Designing a nanobody against Spirs_3119

The target is Spirs_3119, a UPF0301 family protein from the bacterium Sediminispirochaeta, and the binder is a nanobody. The structures and binding effects described here are computed estimates that only experiments could confirm.

Target sequence: MDAFTLYGEPTPPLEEELPAFLTGHLLVAESSMTDPNFSQTAVFLLNHDKDGAMGLVINRPSTTVLGDAVEELGETPWREELIFVGGPVQQYFVFVLHTGLPGGKKSPAAIEATPGVIFEPDFSVVKPALNREGTINLKARFLVGYAGWAPGQLEVELARKDWIVIPGSPELVFSDTPFSVWRSALRKKGGIYWIAAETGFKPSIN

Starting nanobody: QVQLQESGGGLVQPGGSLRLSCAASGTNYDLGEMGWYRQAPGKERELVASILEDYPDYYAESVEGRFTISRDNVKNTLYLQMNSLKPEDTAMYYCRDRIWQSWGQGTQVTVSS

Modelled complex:
């Protein structure tokens, strides 16, 4: 069930009550969010349970291309893909979100938090697919850093209404217009889209 | 792939202290969310303490004020300093890396009079 799209055409309404844990959902920052790490962000939750949560900001591209960020990548169009800033933690590793590698390859740490969106923290598992010609159906995002929440912390932020919650999907995560995801979610929840659109706020890098 | 190895467990008297270590191996392993868990016989594994980067962000109520989580980022080693140990602290202690979903093999802590 698609709860939300970038083109503003709603599918069936979002559920009135959310599940206790939000693995595979997007957290879309409310306009009142002032933390520069998360203002105007959409965060894809990789996992959420009683012991905390972990996620990736999906709408903050940097100016660094993949070819400058990683070693031993051959001549491939993938070199020109922008690195995204996924959050403030461990910004030294390149993490990957992707739709599936040839042969179903993955490391033991890979997470498919929602169908069609696979998190792979071990870039070396992905690299051979990037060096192949003919990876036509692969969609991927390359990110440095992630966001983490202590036990209970996300639940406090949700109670404060810091986040709009929508189901995640490959269409949202791999969008060609990643900033539009945040803007469209704010419009659906009302009111404040005009202010965010007017300011043009740039993501901060921590 | 991250490999985690705990050490520093043992037998100790009530009121004593131990320091657990968790060595992480992996050449580009660095800051992230890690935690200490414990499992007593017949009980579920429970989170005892966690640290995000250099900042402890959780202690279970049963250990707050007695246990201290810390890390040495140069050595890629996580620590749990356990003071004022009680018999109910007896358990197998594990470290975990949340991003790599890795667990260590565990180190036994036994507190007995």
């Amino acid at each position: 069930m698609d709860a939300f799209t970038l083109y503003g055409e709603p599918t069936p309404p979002l559920e009135e009550e959310l599940p206790a844990f939000l693995t595979g959902h997007l957290l879309v920052a409310e306009s009142s969010m002032t933390d520069p790490n998360f203002s105007q962000t959409a965060v894809f939750l990789l996992n959420h349970d009683k012991d905390g949560a972990m996620g990736l900001v999906i709408n903050r591209p940097s100016t660094t291309v993949l070819g400058d960020a990683v070693e031993e990548l051959g001549e491939t169009p993938w070199r020109e893909e922008l690195i995204f800033v996924g959050g403030p933690v461990q910004q030294y590793f390149v993490f990957v979100l992707h739709t599936g590698l040839p042969g179903g390859k993955k490391s033991p740490a890979a997470i498919e938090a929602t169908p069609g969106v696979i998190f792979e923290p071990d870039f070396s598992v992905v690299k051979p697919a990037l060096n192949r010609e003919g990876t036509i159906n692969l969609k991927a995002r390359f990110l440095v850093g992630y966001a983490g929440w202590a036990p209970g912390q996300l639940e406090v932020e949700l109670a404060r209404k810091d986040w709009i919650v929508i189901p995640g999907s490959p269409e949202l995560v791999f969008s060609d217009t990643p900033f539009s995801v945040w803007r469209s979610a704010l419009r659906k929840k009302g009111g404040i889209y005009w202010i965010a659109a007017e300011t043009g706020f740039k993501p901060s890098i921590n | 792939q991250v490999q985690l190895q705990e050490s520093g467990g043992g037998l100790v008297q009530p009121g004593g202290s131990l320091r657990l270590s968790c060595a992480a191996s992996g050449t580009n392993y660095d800051l992230g969310e890690m935690g200490w868990y414990r499992q007593a016989p017949g009980k579920e594994r429970e989170l005892v303490a966690s640290i995000l980067e250099d900042y402890p962000d959780y202690y279970a109520e049963s250990v707050e004020g007695r246990f201290t989580i810390s890390r040495d980022n140069v050595k890629n080693t996580l620590y749990l300093q356990m003071n004022s140990l009680k018999p109910e602290d007896t358990a197998m202690y594990y470290c975990r890396d949340r991003i790599w979903q890795s667990w260590g093999q565990g180190t036994q802590v036994t507190v007995s009079s």

Residues are numbered sequentially along each chain, without an antibody numbering scheme. The target's site includes hydrophobic strand residues (Met54, Phe95, Phe119) and loops around Asp51, Val89 to Phe93, Pro121, and Tyr146 to Pro151. Each variant is made from, and compared with, the best design so far, called the incumbent. Edits always refer to the nanobody.

The first variant is D30M/L52Q/Y58D. Asp30 in CDR1 touches the target's Gln90 and Phe93, while Leu52 and Tyr58 in CDR2 rest against its Val89 and Pro151. Predicted binding is much weaker, and no reliable pose emerges. Polar replacements may suit those nonpolar CDR2 partners poorly, but no edit can be singled out.

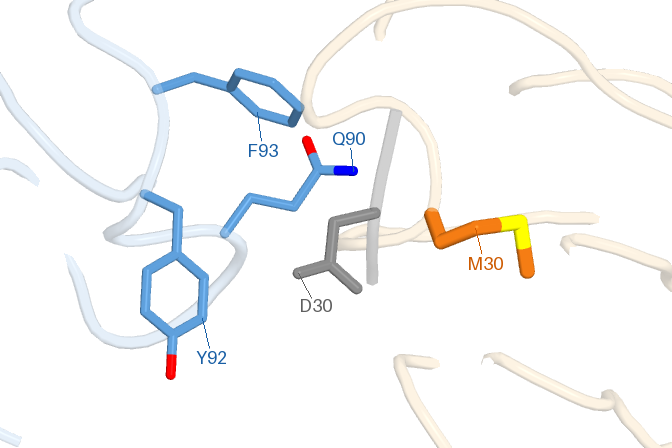
D30M overlaid on the earlier pose near target Gln90, Tyr92 and Phe93, with the old side chain gray, the new one orange and target residues blue. The close-ups each come from a single predicted structure, whose polar contacts are dashed; the text follows the consensus of the predictions, so the two can differ.

W100F changes a CDR3 tryptophan lying against the target's Pro121 and Asp122. Predicted affinity decreases sharply, leaving the placement uncertain. Phenylalanine is smaller and lacks the indole NH, so an aromatic ring alone seems insufficient.

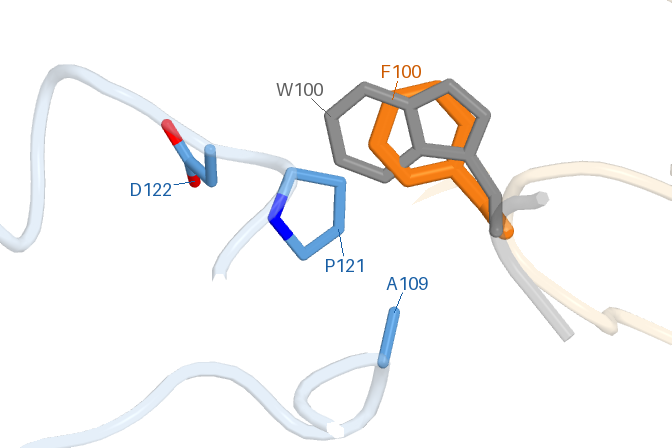
W100F beside target Ala109, Pro121 and Asp122.

In G32E/D57L/R98M, Gly32 only grazes the target and Asp57 touches its Ala150. Arg98 in CDR3 forms a salt bridge with target Asp49 and hydrogen bonds to Asn47 and the backbone of Asp51 and Gly52. The combination is predicted to diminish binding greatly, with no dependable pose. Methionine cannot reproduce that polar network, though the other edits may contribute.

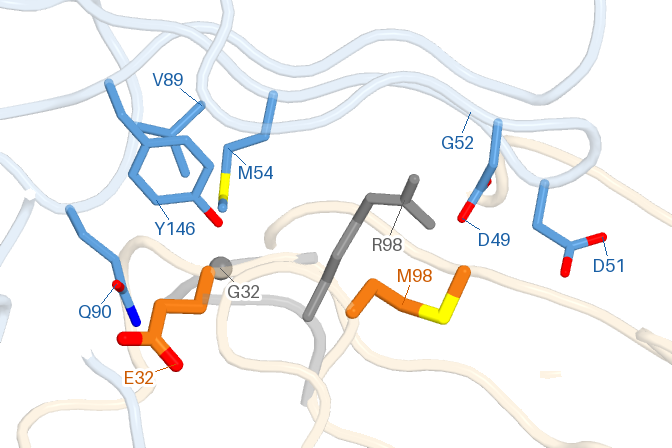
R98M and G32E overlaid on the earlier pose near target Asp49, Asp51, Gln90 and Tyr146.

D30W/Y58L/R98Y revisits the residues facing the target's Phe93, Pro151 and Asp49, respectively. Predicted binding is far weaker, and the complex is again ill defined. Losing a positive charge beside an acidic loop is one plausible cause.

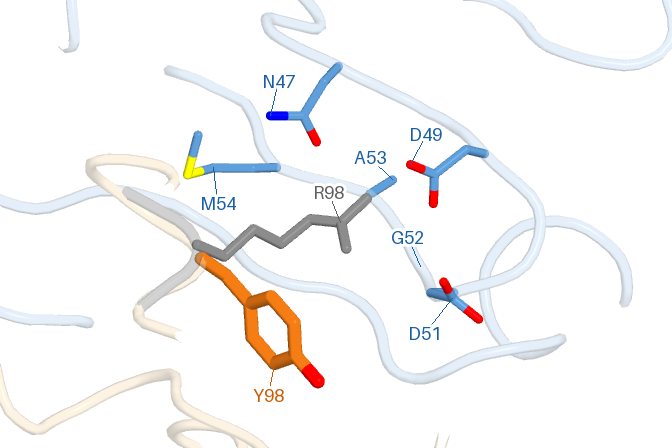
R98Y overlaid on the earlier pose near target Asn47, Asp49 and Asp51.

E33R reverses the charge of a residue whose backbone hydrogen-bonds to the target's Tyr146. Predicted affinity increases, and this variant becomes the incumbent. The backbone bond stays, and framework Tyr37 gains a hydrogen bond to target Asp51, while Arg98 loses its bond to that residue's backbone and meets Met54. Arginine shows no new contact of its own, but its charge may better suit the nearby acidic loop.

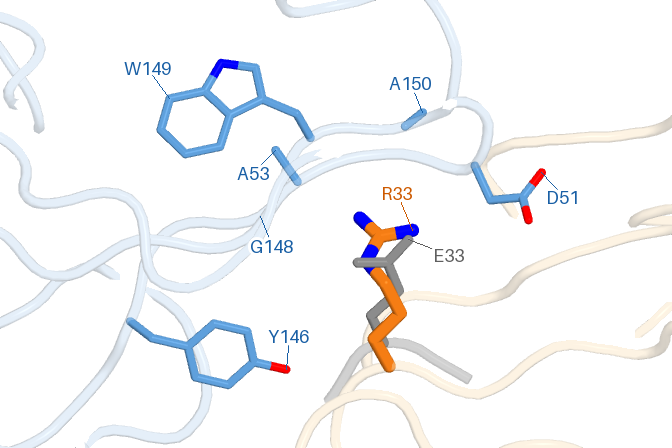
E33R among target Asp51, Ala53, Tyr146 and Trp149.

W100I puts a branched aliphatic residue in place of the tryptophan against target Pro121 and Asp122. Predicted binding is much weaker. Isoleucine reaches Ala109 and Pro121 but leaves Asp122, and Arg98 loses target Asn47 and Asp49. Despite some new hydrogen bonds elsewhere, the shorter side chain may seat CDR3 less well.

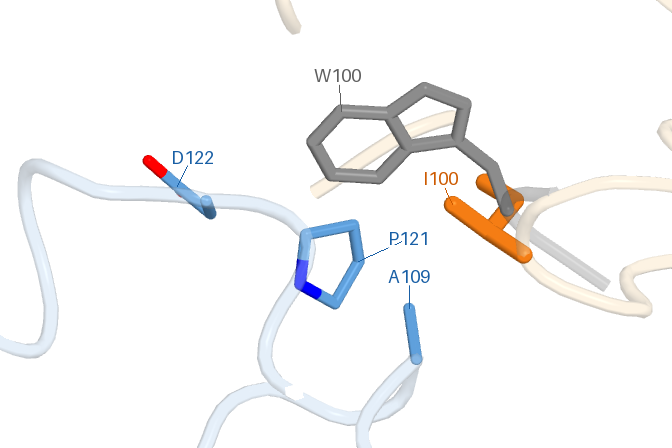
W100I beside target Ala109, Pro121 and Asp122.

L31F enlarges a residue whose backbone hydrogen-bonds to the target's Gln90. Predicted affinity is essentially unchanged, so the incumbent stays. Phenylalanine only brushes Gln90, suggesting that this bond matters little.

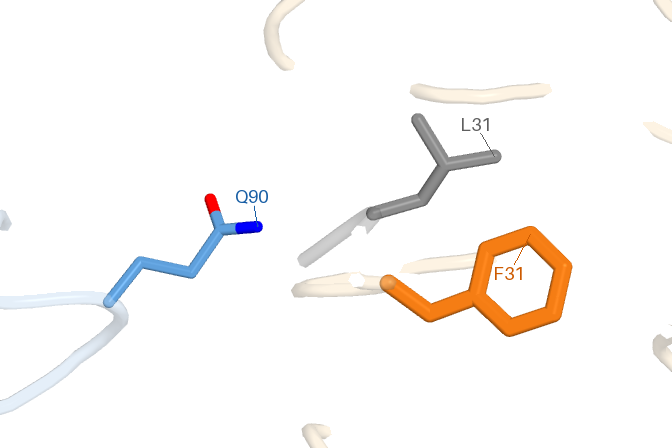
L31F beside target Gln90.

Y29F/I99T/W100A alters Tyr29, which skims target Phe93, Ile99, which nestles against Met54, Phe95 and Tyr146, and Trp100, beside Pro121. Predicted affinity decreases steeply, and no convincing pose remains. Shrinking neighboring CDR3 residues probably removes too much nonpolar surface.

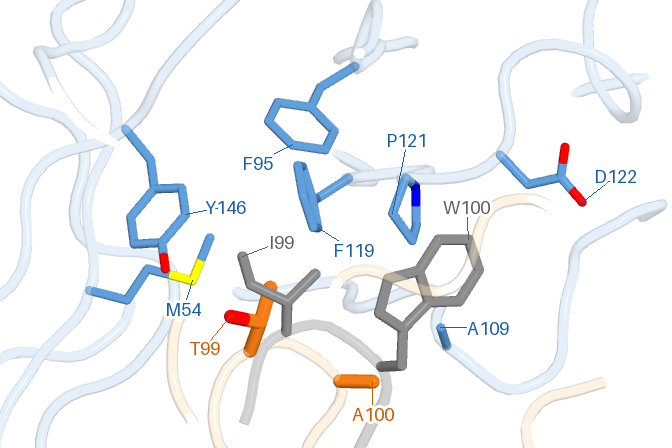
I99T and W100A near target Met54, Phe95, Pro121 and Tyr146.

Y29Q/D57N/W100S changes the residues near the target's Phe93, Ala150 and Pro121, respectively. This set is predicted to diminish binding substantially. Gln29 remains peripheral, Asn57 has no lasting contact, Ser100 merely grazes target Ala109, and Leu52 leaves target Val89. Serine may be too short, although its effect is not isolated.

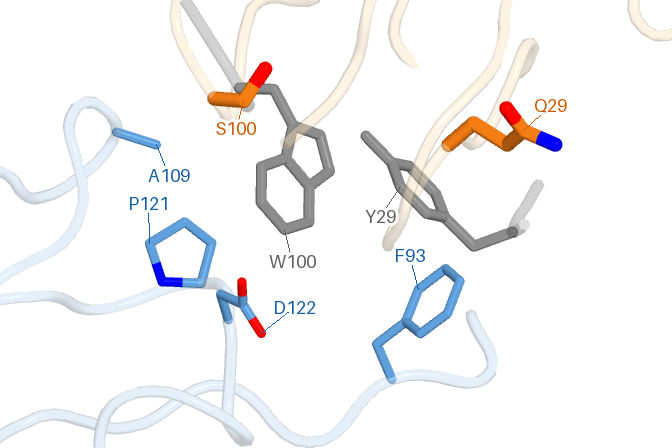
W100S and Y29Q near target Phe93, Ala109, Pro121 and Asp122.

L52Y replaces the leucine against the target's Val89. Predicted binding is far weaker, without a trustworthy pose. A rigid ring may not fit between Val89 and the target segment around Tyr146.

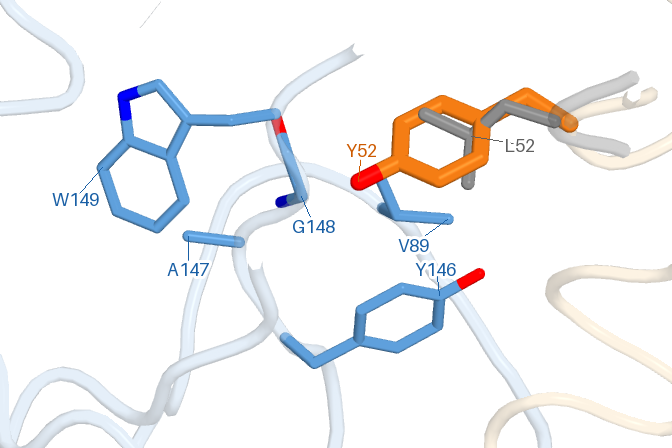
L52Y near target Val89, Tyr146 and Gly148.

D57A/Y58F/W100E edits the residues touching target Ala150, Pro151 and the Pro121–Asp122 pair, respectively. Predicted affinity decreases. Phe58 keeps Pro151, but Ala57 loses contact and Glu100 only brushes Ala109, while several hydrogen bonds disappear elsewhere. Repulsion between glutamate and target Asp122 could contribute.

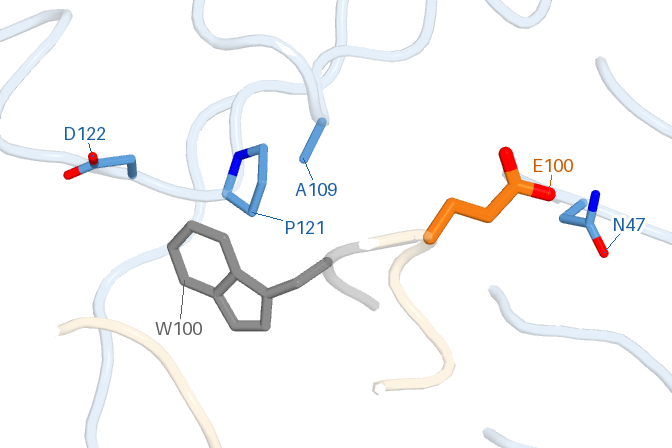
W100E near target Asn47, Ala109, Pro121 and Asp122.

W100R again replaces the tryptophan against target Pro121 and Asp122. It is predicted to boost binding and is carried forward with E33R. Arg100 lies along Ala109 and Pro121. Arg33 and Arg98 gain hydrogen bonds to the backbone of target Ala53 and Asp51, respectively, while Asp30, Arg33 and Tyr37 lose earlier ones. Isoleucine touches the same target residues, so those contacts cannot explain the gain. Arginine's length and charge near Asp122 may help, although no salt bridge appears.

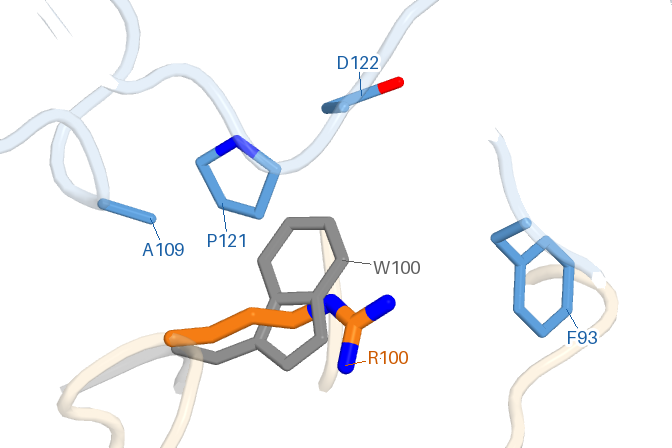
W100R near target Phe93, Ala109, Pro121 and Asp122.

In D30V/L52M/Y55T, Asp30 touches target Phe93, Leu52 now meets Val89 and Tyr146, and Tyr55 has no persistent partner. Predicted binding is much stronger, and all three edits enter the incumbent. Val30 keeps Phe93, Met52 additionally reaches Gly148, and Thr55 stays out of contact. Arg33 gains a hydrogen bond to the backbone of target Trp149, framework Arg45 bonds through its backbone to Lys50, and Glu53 meets Gln91. Valine may suit an aromatic partner better than aspartate, and flexible methionine may fit where tyrosine does not, but the credit cannot be divided.

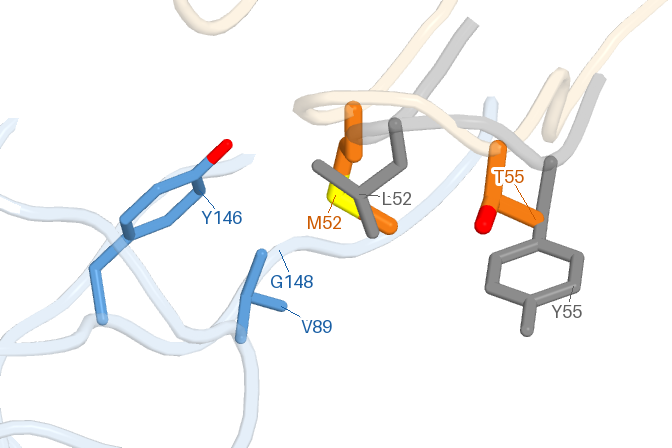
L52M and Y55T with target Val89, Tyr146 and Gly148.

R98K keeps the charge of Arg98, which at this stage hydrogen-bonds to the backbone of target Asp51. Predicted affinity decreases greatly. Lysine retains that bond, but Arg45 loses target Lys50, and Glu53 shifts from target Gln91 and Tyr146 to Val89 and Gln90. Arginine's broad guanidinium group may hold the binder's orientation in a way that charge alone cannot.

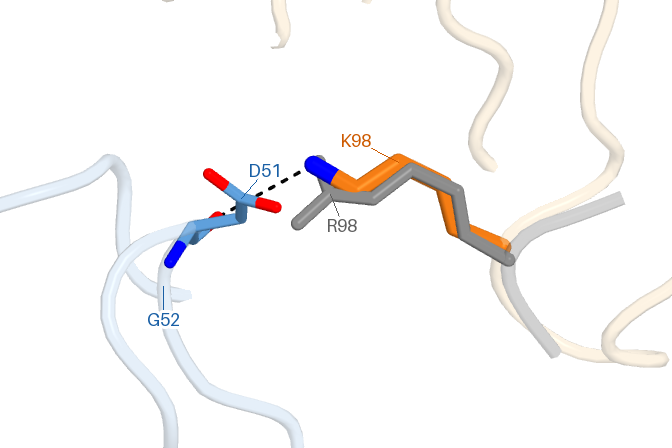
R98K beside target Asp51 and Gly52.

M52W/E53L/Y58L changes Met52, against target Val89, Tyr146 and Gly148, Glu53, hydrogen-bonded to Tyr146, and Tyr58, over Ala150 and Pro151. These edits are predicted to diminish binding severely, and no reliable pose is found. Crowding at 52, a lost hydrogen bond at 53 and a missing ring at 58 could each contribute.

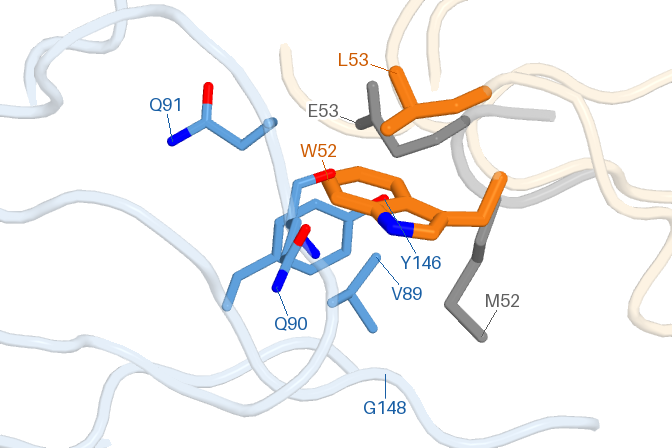
M52W and E53L overlaid on the earlier pose near target Val89, Gln91, Tyr146 and Gly148.

The best design overall carries D30V/E33R/L52M/Y55T/W100R. Its predicted binding is much stronger than that of the starting nanobody, and its interface is modelled with confidence.

Final nanobody: QVQLQESGGGLVQPGGSLRLSCAASGTNYVLGRMGWYRQAPGKERELVASIMEDTPDYYAESVEGRFTISRDNVKNTLYLQMNSLKPEDTAMYYCRDRIRQSWGQGTQVTVSS

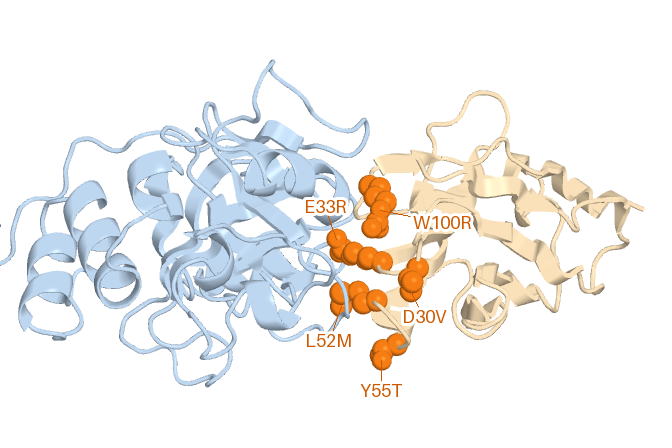
The final complex, with the target pale blue, the binder pale orange and side chains that differ from the start as orange spheres.

For this target, the predictions favor a hydrophobic core flanked by arginines. In CDR3, they favor arginine at 98 facing the target's Asp51 loop, isoleucine at 99 against Met54, Phe95, Phe119 and Tyr146, and arginine at 100 along Ala109 and Pro121. Arginine at 33 supplies hydrogen bonds to the target's backbone.

With less certainty, since these positions mostly change in groups, the predictions favor valine at 30 against target Phe93, a flexible nonpolar residue at 52 beside Val89, glutamate at 53 near Tyr146, and an aromatic ring at 58 over Pro151. They disfavor bulky rings at 52, small, acidic or purely hydrocarbon side chains at 100, and replacing Arg98, even with lysine.